# Designing a minibinder for a RusA family endodeoxyribonuclease

The target is a RusA family crossover junction endodeoxyribonuclease.

Target sequence: MEIETIYGQVIAKANNYQAVPGKDGQKRIIKNDRIREYEKSFCLQCKKYRGRRISGRFKLFIRVWHGSIRFDLDNALKTILDCLQMVEAITNDSLCFEIHAEKRIDQRNPRVEFGLEEINEQKNIFSQNKAI

Starting binder sequence: SLEKIKRYQRIAAILMAKLHALIAKPKVSDKDFKEIARIRDLLHKYVAKLEKEKAKYAKKEAKGGGKHNQ

All structures and effects on binding here are computed rather than measured, with each outcome reflecting how a structure prediction model rates the interface.

## The binder's helices and connecting loop

Q: What happens with p.Gln9Ala in the binder's helix 1 and p.Lys25Glu in its loop?

A: Predicted binding is greatly reduced against the reference, meaning the best design so far, here the starting sequence. Binder Gln9 hydrogen-bonds to target Arg108 and rests against it, whereas Ala9 hardly reaches it. Glu25 keeps the backbone hydrogen bond to target Lys40 but reverses the side chain's charge. Either substitution could be responsible, and neither is kept.

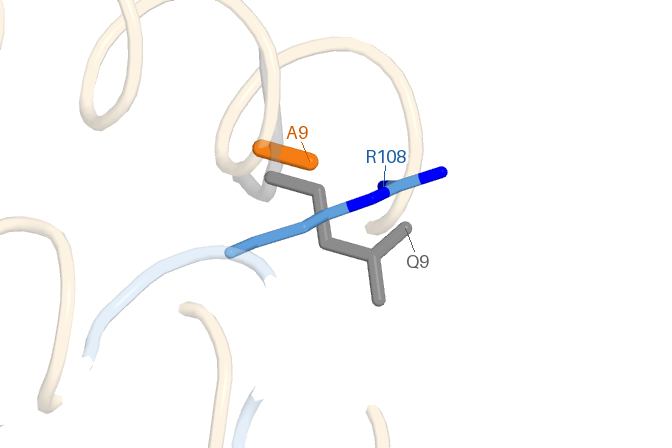
The p.Gln9Ala site beside target Arg108, with the old side chain gray, the new one orange and the target blue. Only one of the repeated predictions is pictured each time, with dashes for its possible hydrogen bonds; the discussion ignores those that don't recur across predictions.

Q: How does p.Leu19Lys in helix 1 fare with p.Glu51Asp in helix 2?

A: The pair sharply reduces predicted binding and is dropped. Binder Leu19 only grazes target Tyr7 and Gln45. In the variant the binder sits differently, with Lys19 hydrogen-bonding to the backbone of target Gln85 and Met86, leaning on Met86 and forming a salt bridge with Glu88. The shorter Asp51 loses the salt bridge to target Arg111. New contacts in another pose need not make a better interface.

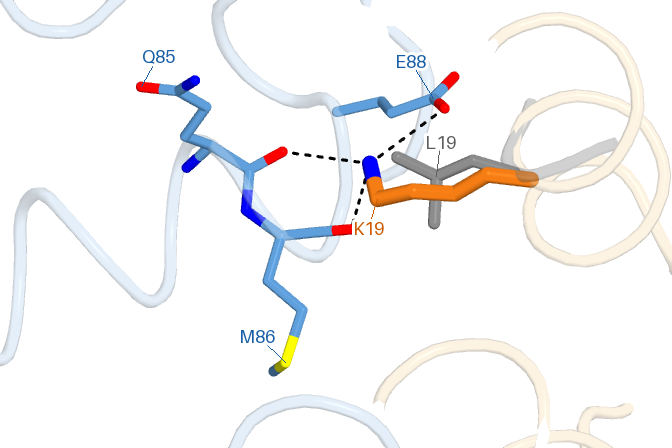
The p.Leu19Lys site with target Gln85, Met86 and Glu88, the old binder overlaid on the new pose.

Q: What about p.Val28Met in the loop with p.Ile36Lys in helix 2?

A: Predicted binding is greatly reduced, so the reference stands. Binder Val28 and Ile36 both lie against target Leu44, while the variant cannot be placed reliably. A charged lysine beside this nonpolar patch is a plausible cause, though the methionine may contribute.

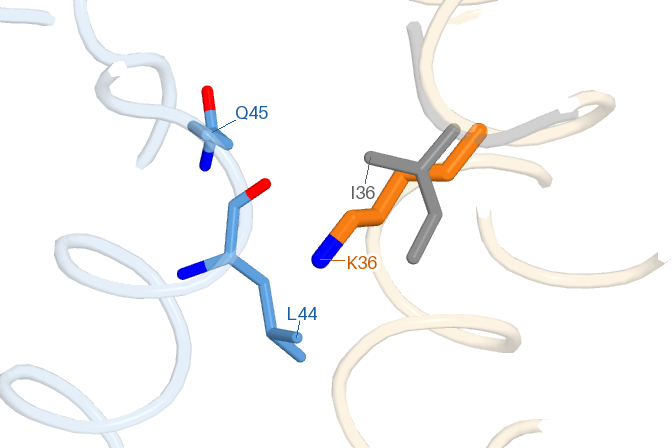
The p.Ile36Lys site with target Leu44 and Gln45, the variant overlaid on the earlier pose.

## Helix 2 near target Tyr7

Q: What does p.Leu43Tyr do on its own?

A: It strongly reduces predicted binding and is set aside. Binder Leu43 sits against the ring of target Tyr7, and with tyrosine in its place no dependable binding arrangement emerges. The space probably suits a compact aliphatic side chain better than another ring.

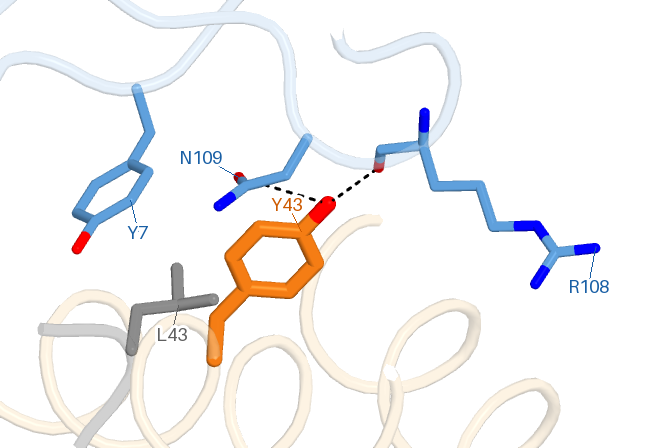
The p.Leu43Tyr substitution with target Tyr7, Arg108 and Asn109.

Q: And p.Val47Tyr, one helical turn along?

A: Predicted binding is again greatly reduced, and valine stays. Binder Val47 touches target Arg111, whereas Tyr47 lies against target Tyr7 and Asn109 and hydrogen-bonds to the latter. Binder Leu19 and His44 gain contacts with Tyr7, but His44 loses its backbone hydrogen bond there. Binder Gln9 and Met16 also lose their packing with target Arg108 and Asn109, respectively. The large ring seems to make its contacts at the expense of the surrounding fit.

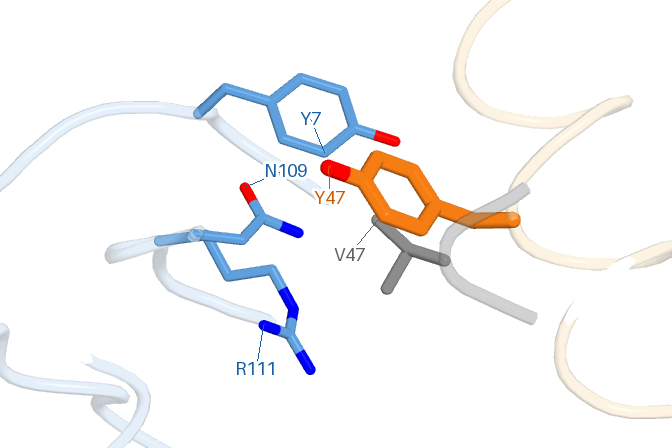
The p.Val47Tyr substitution with target Tyr7, Asn109 and Arg111.

## Along helix 1 and into the loop

Q: What follows from combining p.Leu19Ala and p.Val28Glu?

A: Predicted binding is heavily reduced, and both are discarded. The variant's position on the target is uncertain, so only the old contacts offer clues. Glutamate puts a charge where binder Val28 meets nonpolar target Leu44, and alanine trims a side chain close to target Tyr7 and Gln45. Their effects cannot be separated.

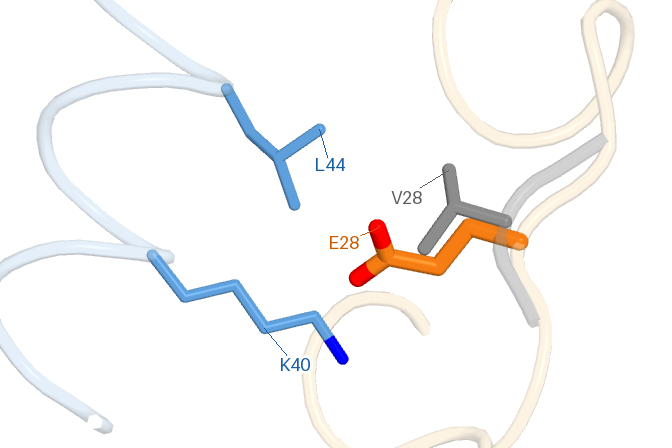
The p.Val28Glu site with target Lys40 and Leu44, the variant overlaid on the earlier pose.

Q: How does the design respond to p.Ala12Pro?

A: Its predicted binding is reduced, so alanine remains. Either residue only brushes target Asn109, but packing is lost elsewhere: binder Met16, Ile23 and Val47 part from target Asn109, Gln45 and Arg111, respectively. Proline lacks the backbone NH that helps hold a helix together, so it may distort helix 1 and shift distant side chains.

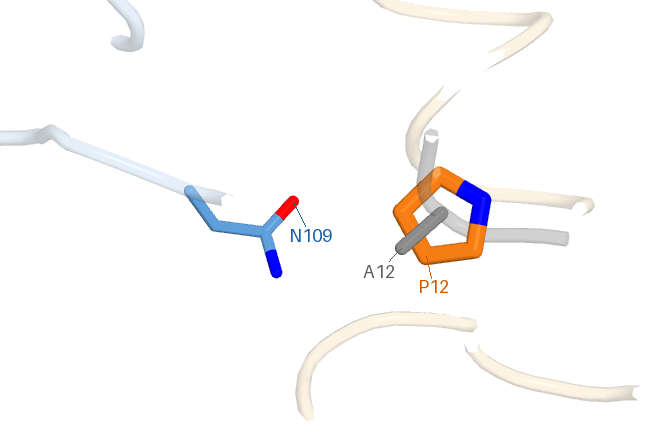
The p.Ala12Pro substitution beside target Asn109.

Q: What is the effect of p.Ile23Leu, near the end of helix 1?

A: Predicted binding is greatly reduced, and isoleucine is retained. Binder Leu23 still nestles against target Ser41, Leu44 and Gln45, but the backbone hydrogen bond to target Lys40 disappears, as does binder Met16's contact with target Asn109. The two side chains differ only in branching, which suggests that isoleucine's shape helps position the backbone.

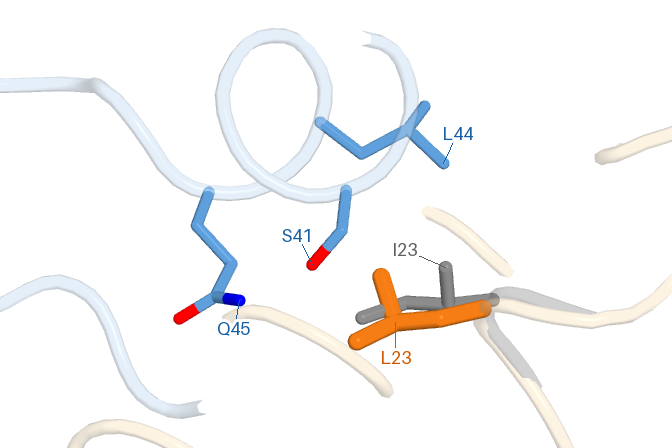
The p.Ile23Leu substitution with target Ser41, Leu44 and Gln45.

## The target-facing side of helix 2

Q: What does p.His44Asp do?

A: Predicted binding is improved, and this variant becomes the reference. Binder Asp44 keeps the backbone hydrogen bond to target Tyr7 and adds a side-chain hydrogen bond to the same residue. Nearby, binder Asp41 gains a salt bridge with target Lys47, although binder Met16 loses touch with target Asn109. A short hydrogen-bond acceptor appears to fit here better than the histidine ring.

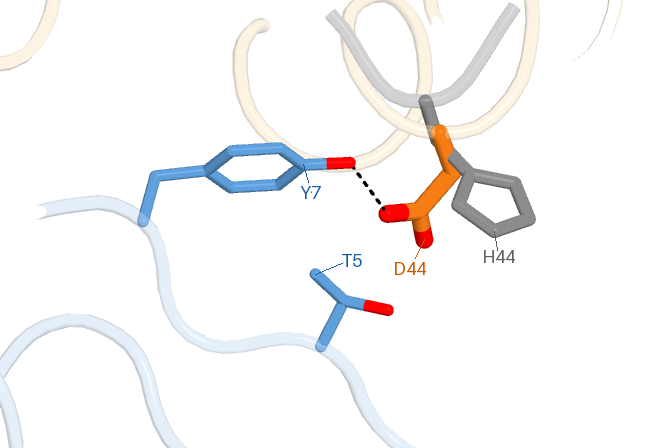
The p.His44Asp substitution with target Thr5 and Tyr7.

Q: How do p.Ala37Ser and p.Arg40Val fare together?

A: They improve predicted binding and join Asp44 in the new reference. Binder Ala37 scarcely meets target Lys47, while Ser37 hydrogen-bonds to it through both backbone and side chain. Binder Arg40 has a salt bridge with target Glu4, hydrogen bonds to the backbone of Thr5 and Gln45, and packing against Glu4, Tyr7 and Gln45. Val40 keeps only the Gln45 packing, and binder Leu19 now settles against that residue too. The serine hydroxyl may supply the gain, or valine may cost less to hold still than a flexible arginine; no variant tests either alone.

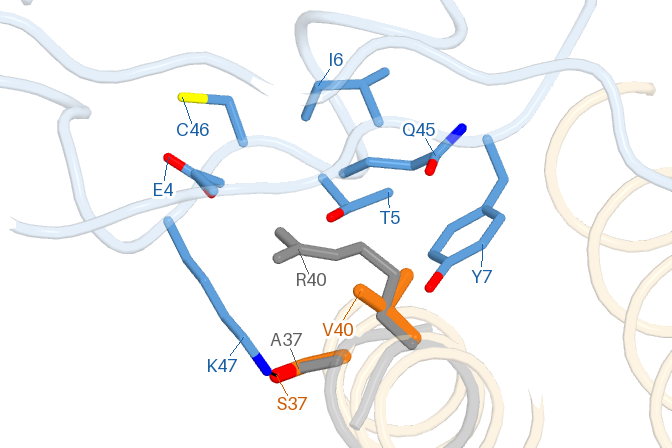
The p.Arg40Val and p.Ala37Ser substitutions with target Glu4, Thr5, Ile6, Tyr7, Gln45, Cys46 and Lys47.

Q: What happens when p.Phe33Trp accompanies p.Ile36Phe?

A: Predicted binding is sharply reduced, leaving the reference in place. Binder Phe33 and Ile36 both cover target Leu44, with Ile36 also reaching target Gln45. The variant has no trustworthy placement. Both replacements are hydrophobic but larger, so crowding by one or both is a reasonable guess.

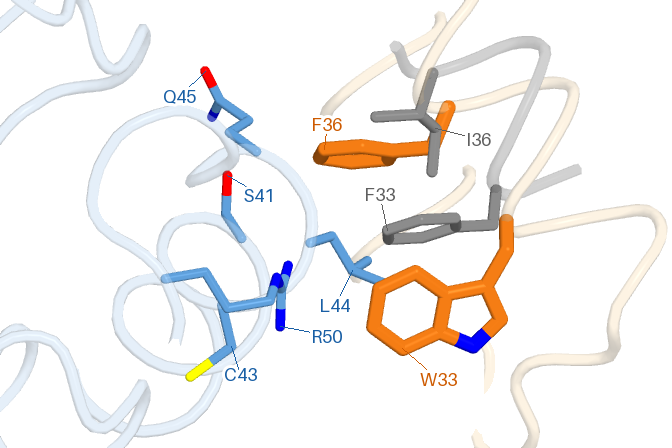
The p.Phe33Trp and p.Ile36Phe substitutions with target Ser41, Cys43, Leu44, Gln45 and Arg50.

## Around target Tyr7, Leu44 and Gln45

Q: What comes of p.Met16Leu in helix 1 with p.Leu43Ile in helix 2?

A: Predicted binding is essentially unchanged, and the pair is not carried forward. Both new side chains still contact target Tyr7, now joined by binder Leu19, and Leu16 also reaches target Asn109. Ile43 lacks Leu43's backbone hydrogen bond to Tyr7. Binder Val47 loses contact with target Arg111, while binder Glu51 is no longer near the like-charged target Asp106. Gains and losses may roughly cancel.

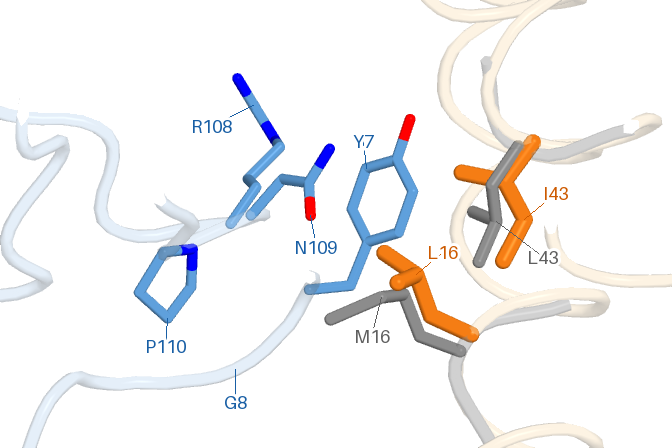
The p.Met16Leu and p.Leu43Ile substitutions with target Tyr7, Gly8, Arg108, Asn109 and Pro110.

Q: How about p.Leu19Trp with p.Leu43Glu?

A: This variant shows greatly reduced predicted binding and is dropped. In the reference, binder Leu19 rests on target Gln45 and binder Leu43 on target Tyr7; the variant's pose is too uncertain to read. Tryptophan may be too bulky, glutamate may be poorly suited to lying against an aromatic ring, or both may matter.

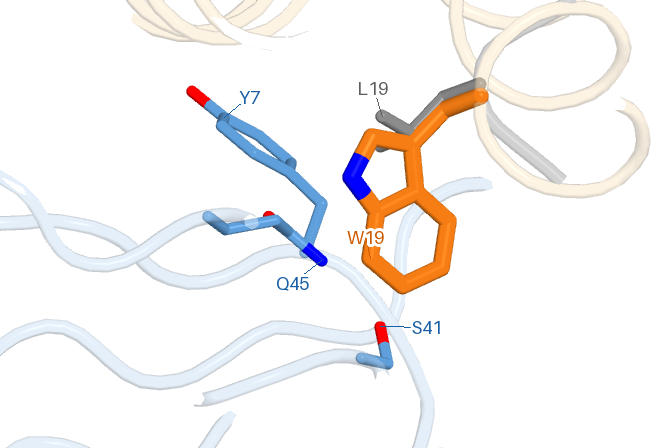
The p.Leu19Trp site with target Tyr7, Ser41 and Gln45, the variant overlaid on the earlier pose.

Q: What results from p.Ile23Asp plus p.Phe33Met?

A: Predicted binding is strongly reduced, and neither is adopted. Binder Ile23 and Phe33 approach target Leu44 from different helices, and without them no convincing complex is modelled. Aspartate would be costly to strip of water at this nonpolar contact, though losing the phenylalanine ring could also count.

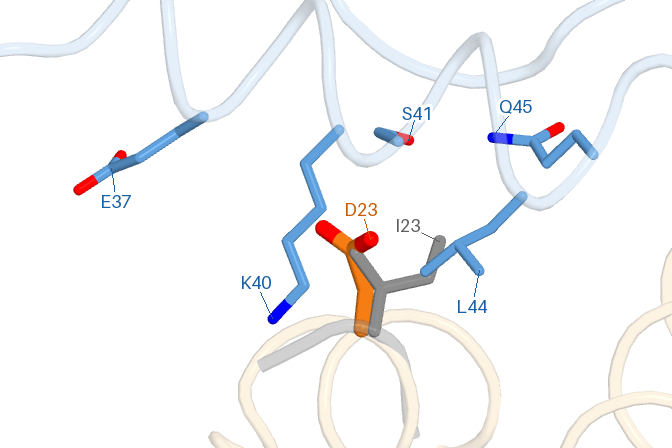
The p.Ile23Asp site with target Glu37, Lys40, Ser41, Leu44 and Gln45, the variant overlaid on the earlier pose.

Q: What does p.Leu43Phe do alone?

A: It greatly reduces predicted binding, so leucine stays. Binder Leu43 offers target Tyr7 both packing and a backbone hydrogen bond, whereas the variant finds no reliable seat. Phenylalanine resembles the earlier tyrosine without its hydroxyl, which points to the ring's size or shape as the likely difficulty.

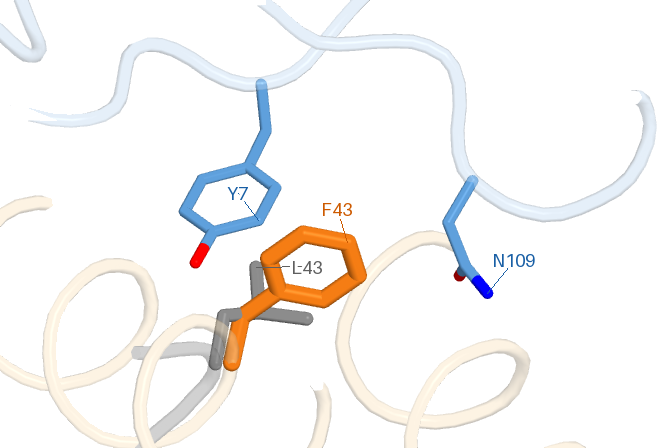
The p.Leu43Phe site with target Tyr7 and Asn109, the variant overlaid on the earlier pose.

Q: And if p.Leu43Phe is paired with p.Asp44Ala?

A: Predicted binding is still greatly reduced against the reference, which stands. This time the contacts can be read: binder Phe43 lies against target Tyr7 and Asn109, Ala44 hardly meets Tyr7, and neither hydrogen-bonds to it. Binder Val47 loses its packing with target Tyr7 and Arg111, and binder Glu51 loses its salt bridge to Arg111. A new contact between binder Phe33 and target Arg50 apparently does not compensate.

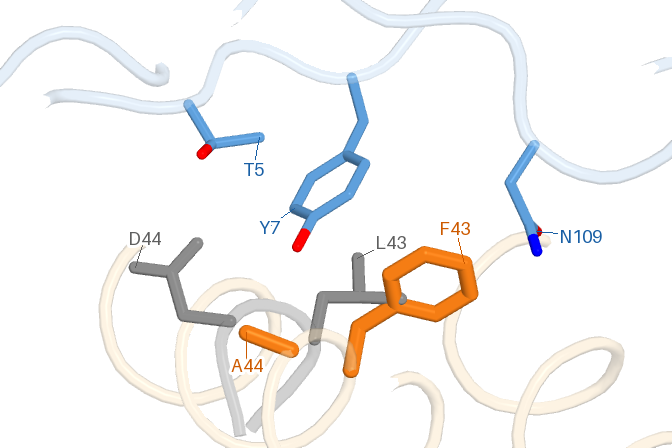
The p.Leu43Phe and p.Asp44Ala substitutions with target Thr5, Tyr7 and Asn109.

Q: How does a variant with p.Val28Leu and p.Val40Tyr compare?

A: Its predicted binding is heavily reduced, and both valines remain. Binder Val28 touches target Leu44 and binder Val40 touches target Gln45, but their replacements cannot be located with confidence. Added bulk may interfere. Position 40 accommodates a long arginine in earlier designs, however, so any trouble there would more likely come from the rigid ring than from length.

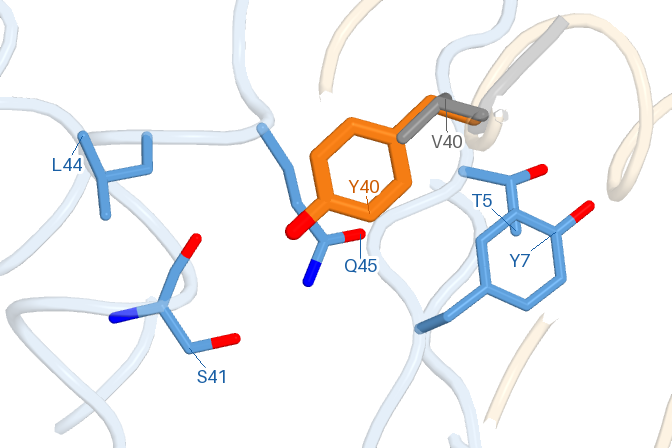
The p.Val40Tyr site with target Thr5, Tyr7, Ser41, Leu44 and Gln45, the variant overlaid on the earlier pose.

## Helix 1 beside target Arg108

Q: What is the effect of p.Gln9Asp?

A: Predicted binding is about unchanged, and the reference keeps glutamine. Binder Gln9 now simply rests against target Arg108, and Asp9 trades that contact for a salt bridge. The attraction may be offset by the cost of shedding water, or by aspartate's weaker preference for helices.

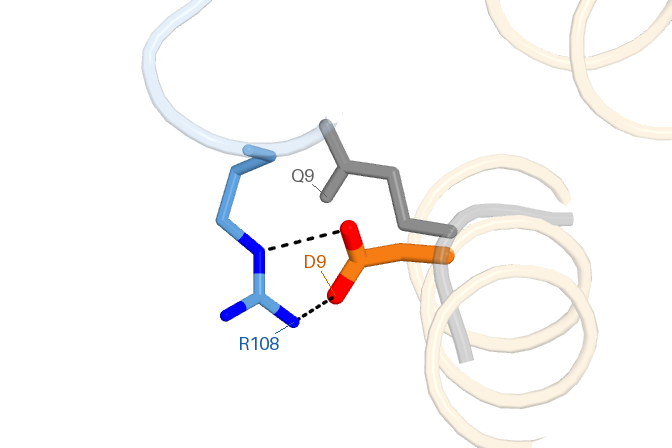
The p.Gln9Asp substitution beside target Arg108.

## The whole interface

The best design overall carries p.Ala37Ser, p.Arg40Val and p.His44Asp. Its predicted binding is greatly improved over the start, and its interface is modelled with confidence.

Final binder sequence: SLEKIKRYQRIAAILMAKLHALIAKPKVSDKDFKEISRIVDLLDKYVAKLEKEKAKYAKKEAKGGGKHNQ

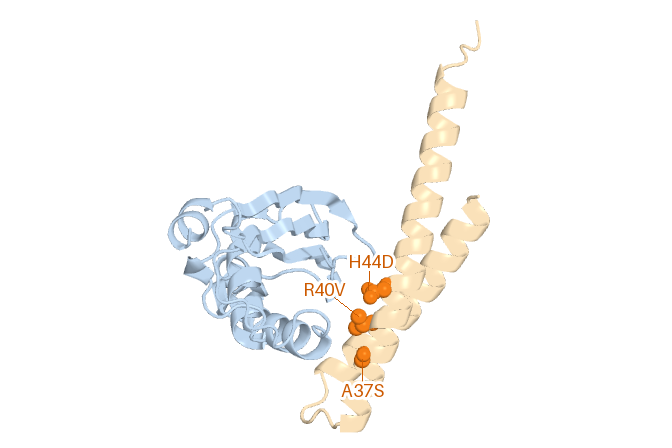
The final complex, with the target pale blue, the binder pale orange and the side chains that differ from the start as orange spheres.

The predictions favor closely fitted nonpolar side chains around target Leu44 and Gln45, supplied by binder Leu19, Ile23, Val28, Phe33, Ile36 and Val40. At position 23 they prefer isoleucine even to leucine. Around target Tyr7 they favor nonaromatic hydrophobic residues at binder positions 16, 43 and 47, with Leu16 and Ile43 tolerated as a pair.

Among polar contacts, they favor a short acceptor at binder position 44 for target Tyr7, and serine at 37 for target Lys47, though the serine is tested only alongside Val40. The best design also pairs binder Asp41 with target Lys47 and binder Glu51 with target Arg111, and keeps backbone hydrogen bonds between binder Ile23 and Lys25 and target Lys40. Binder position 9 accepts glutamine or aspartate.

The predictions argue against aromatic rings at binder positions 43 and 47 and proline at 12. Less directly, since the evidence comes from paired substitutions, they also discourage adding charge or bulk to the binder's nonpolar cluster around target Leu44.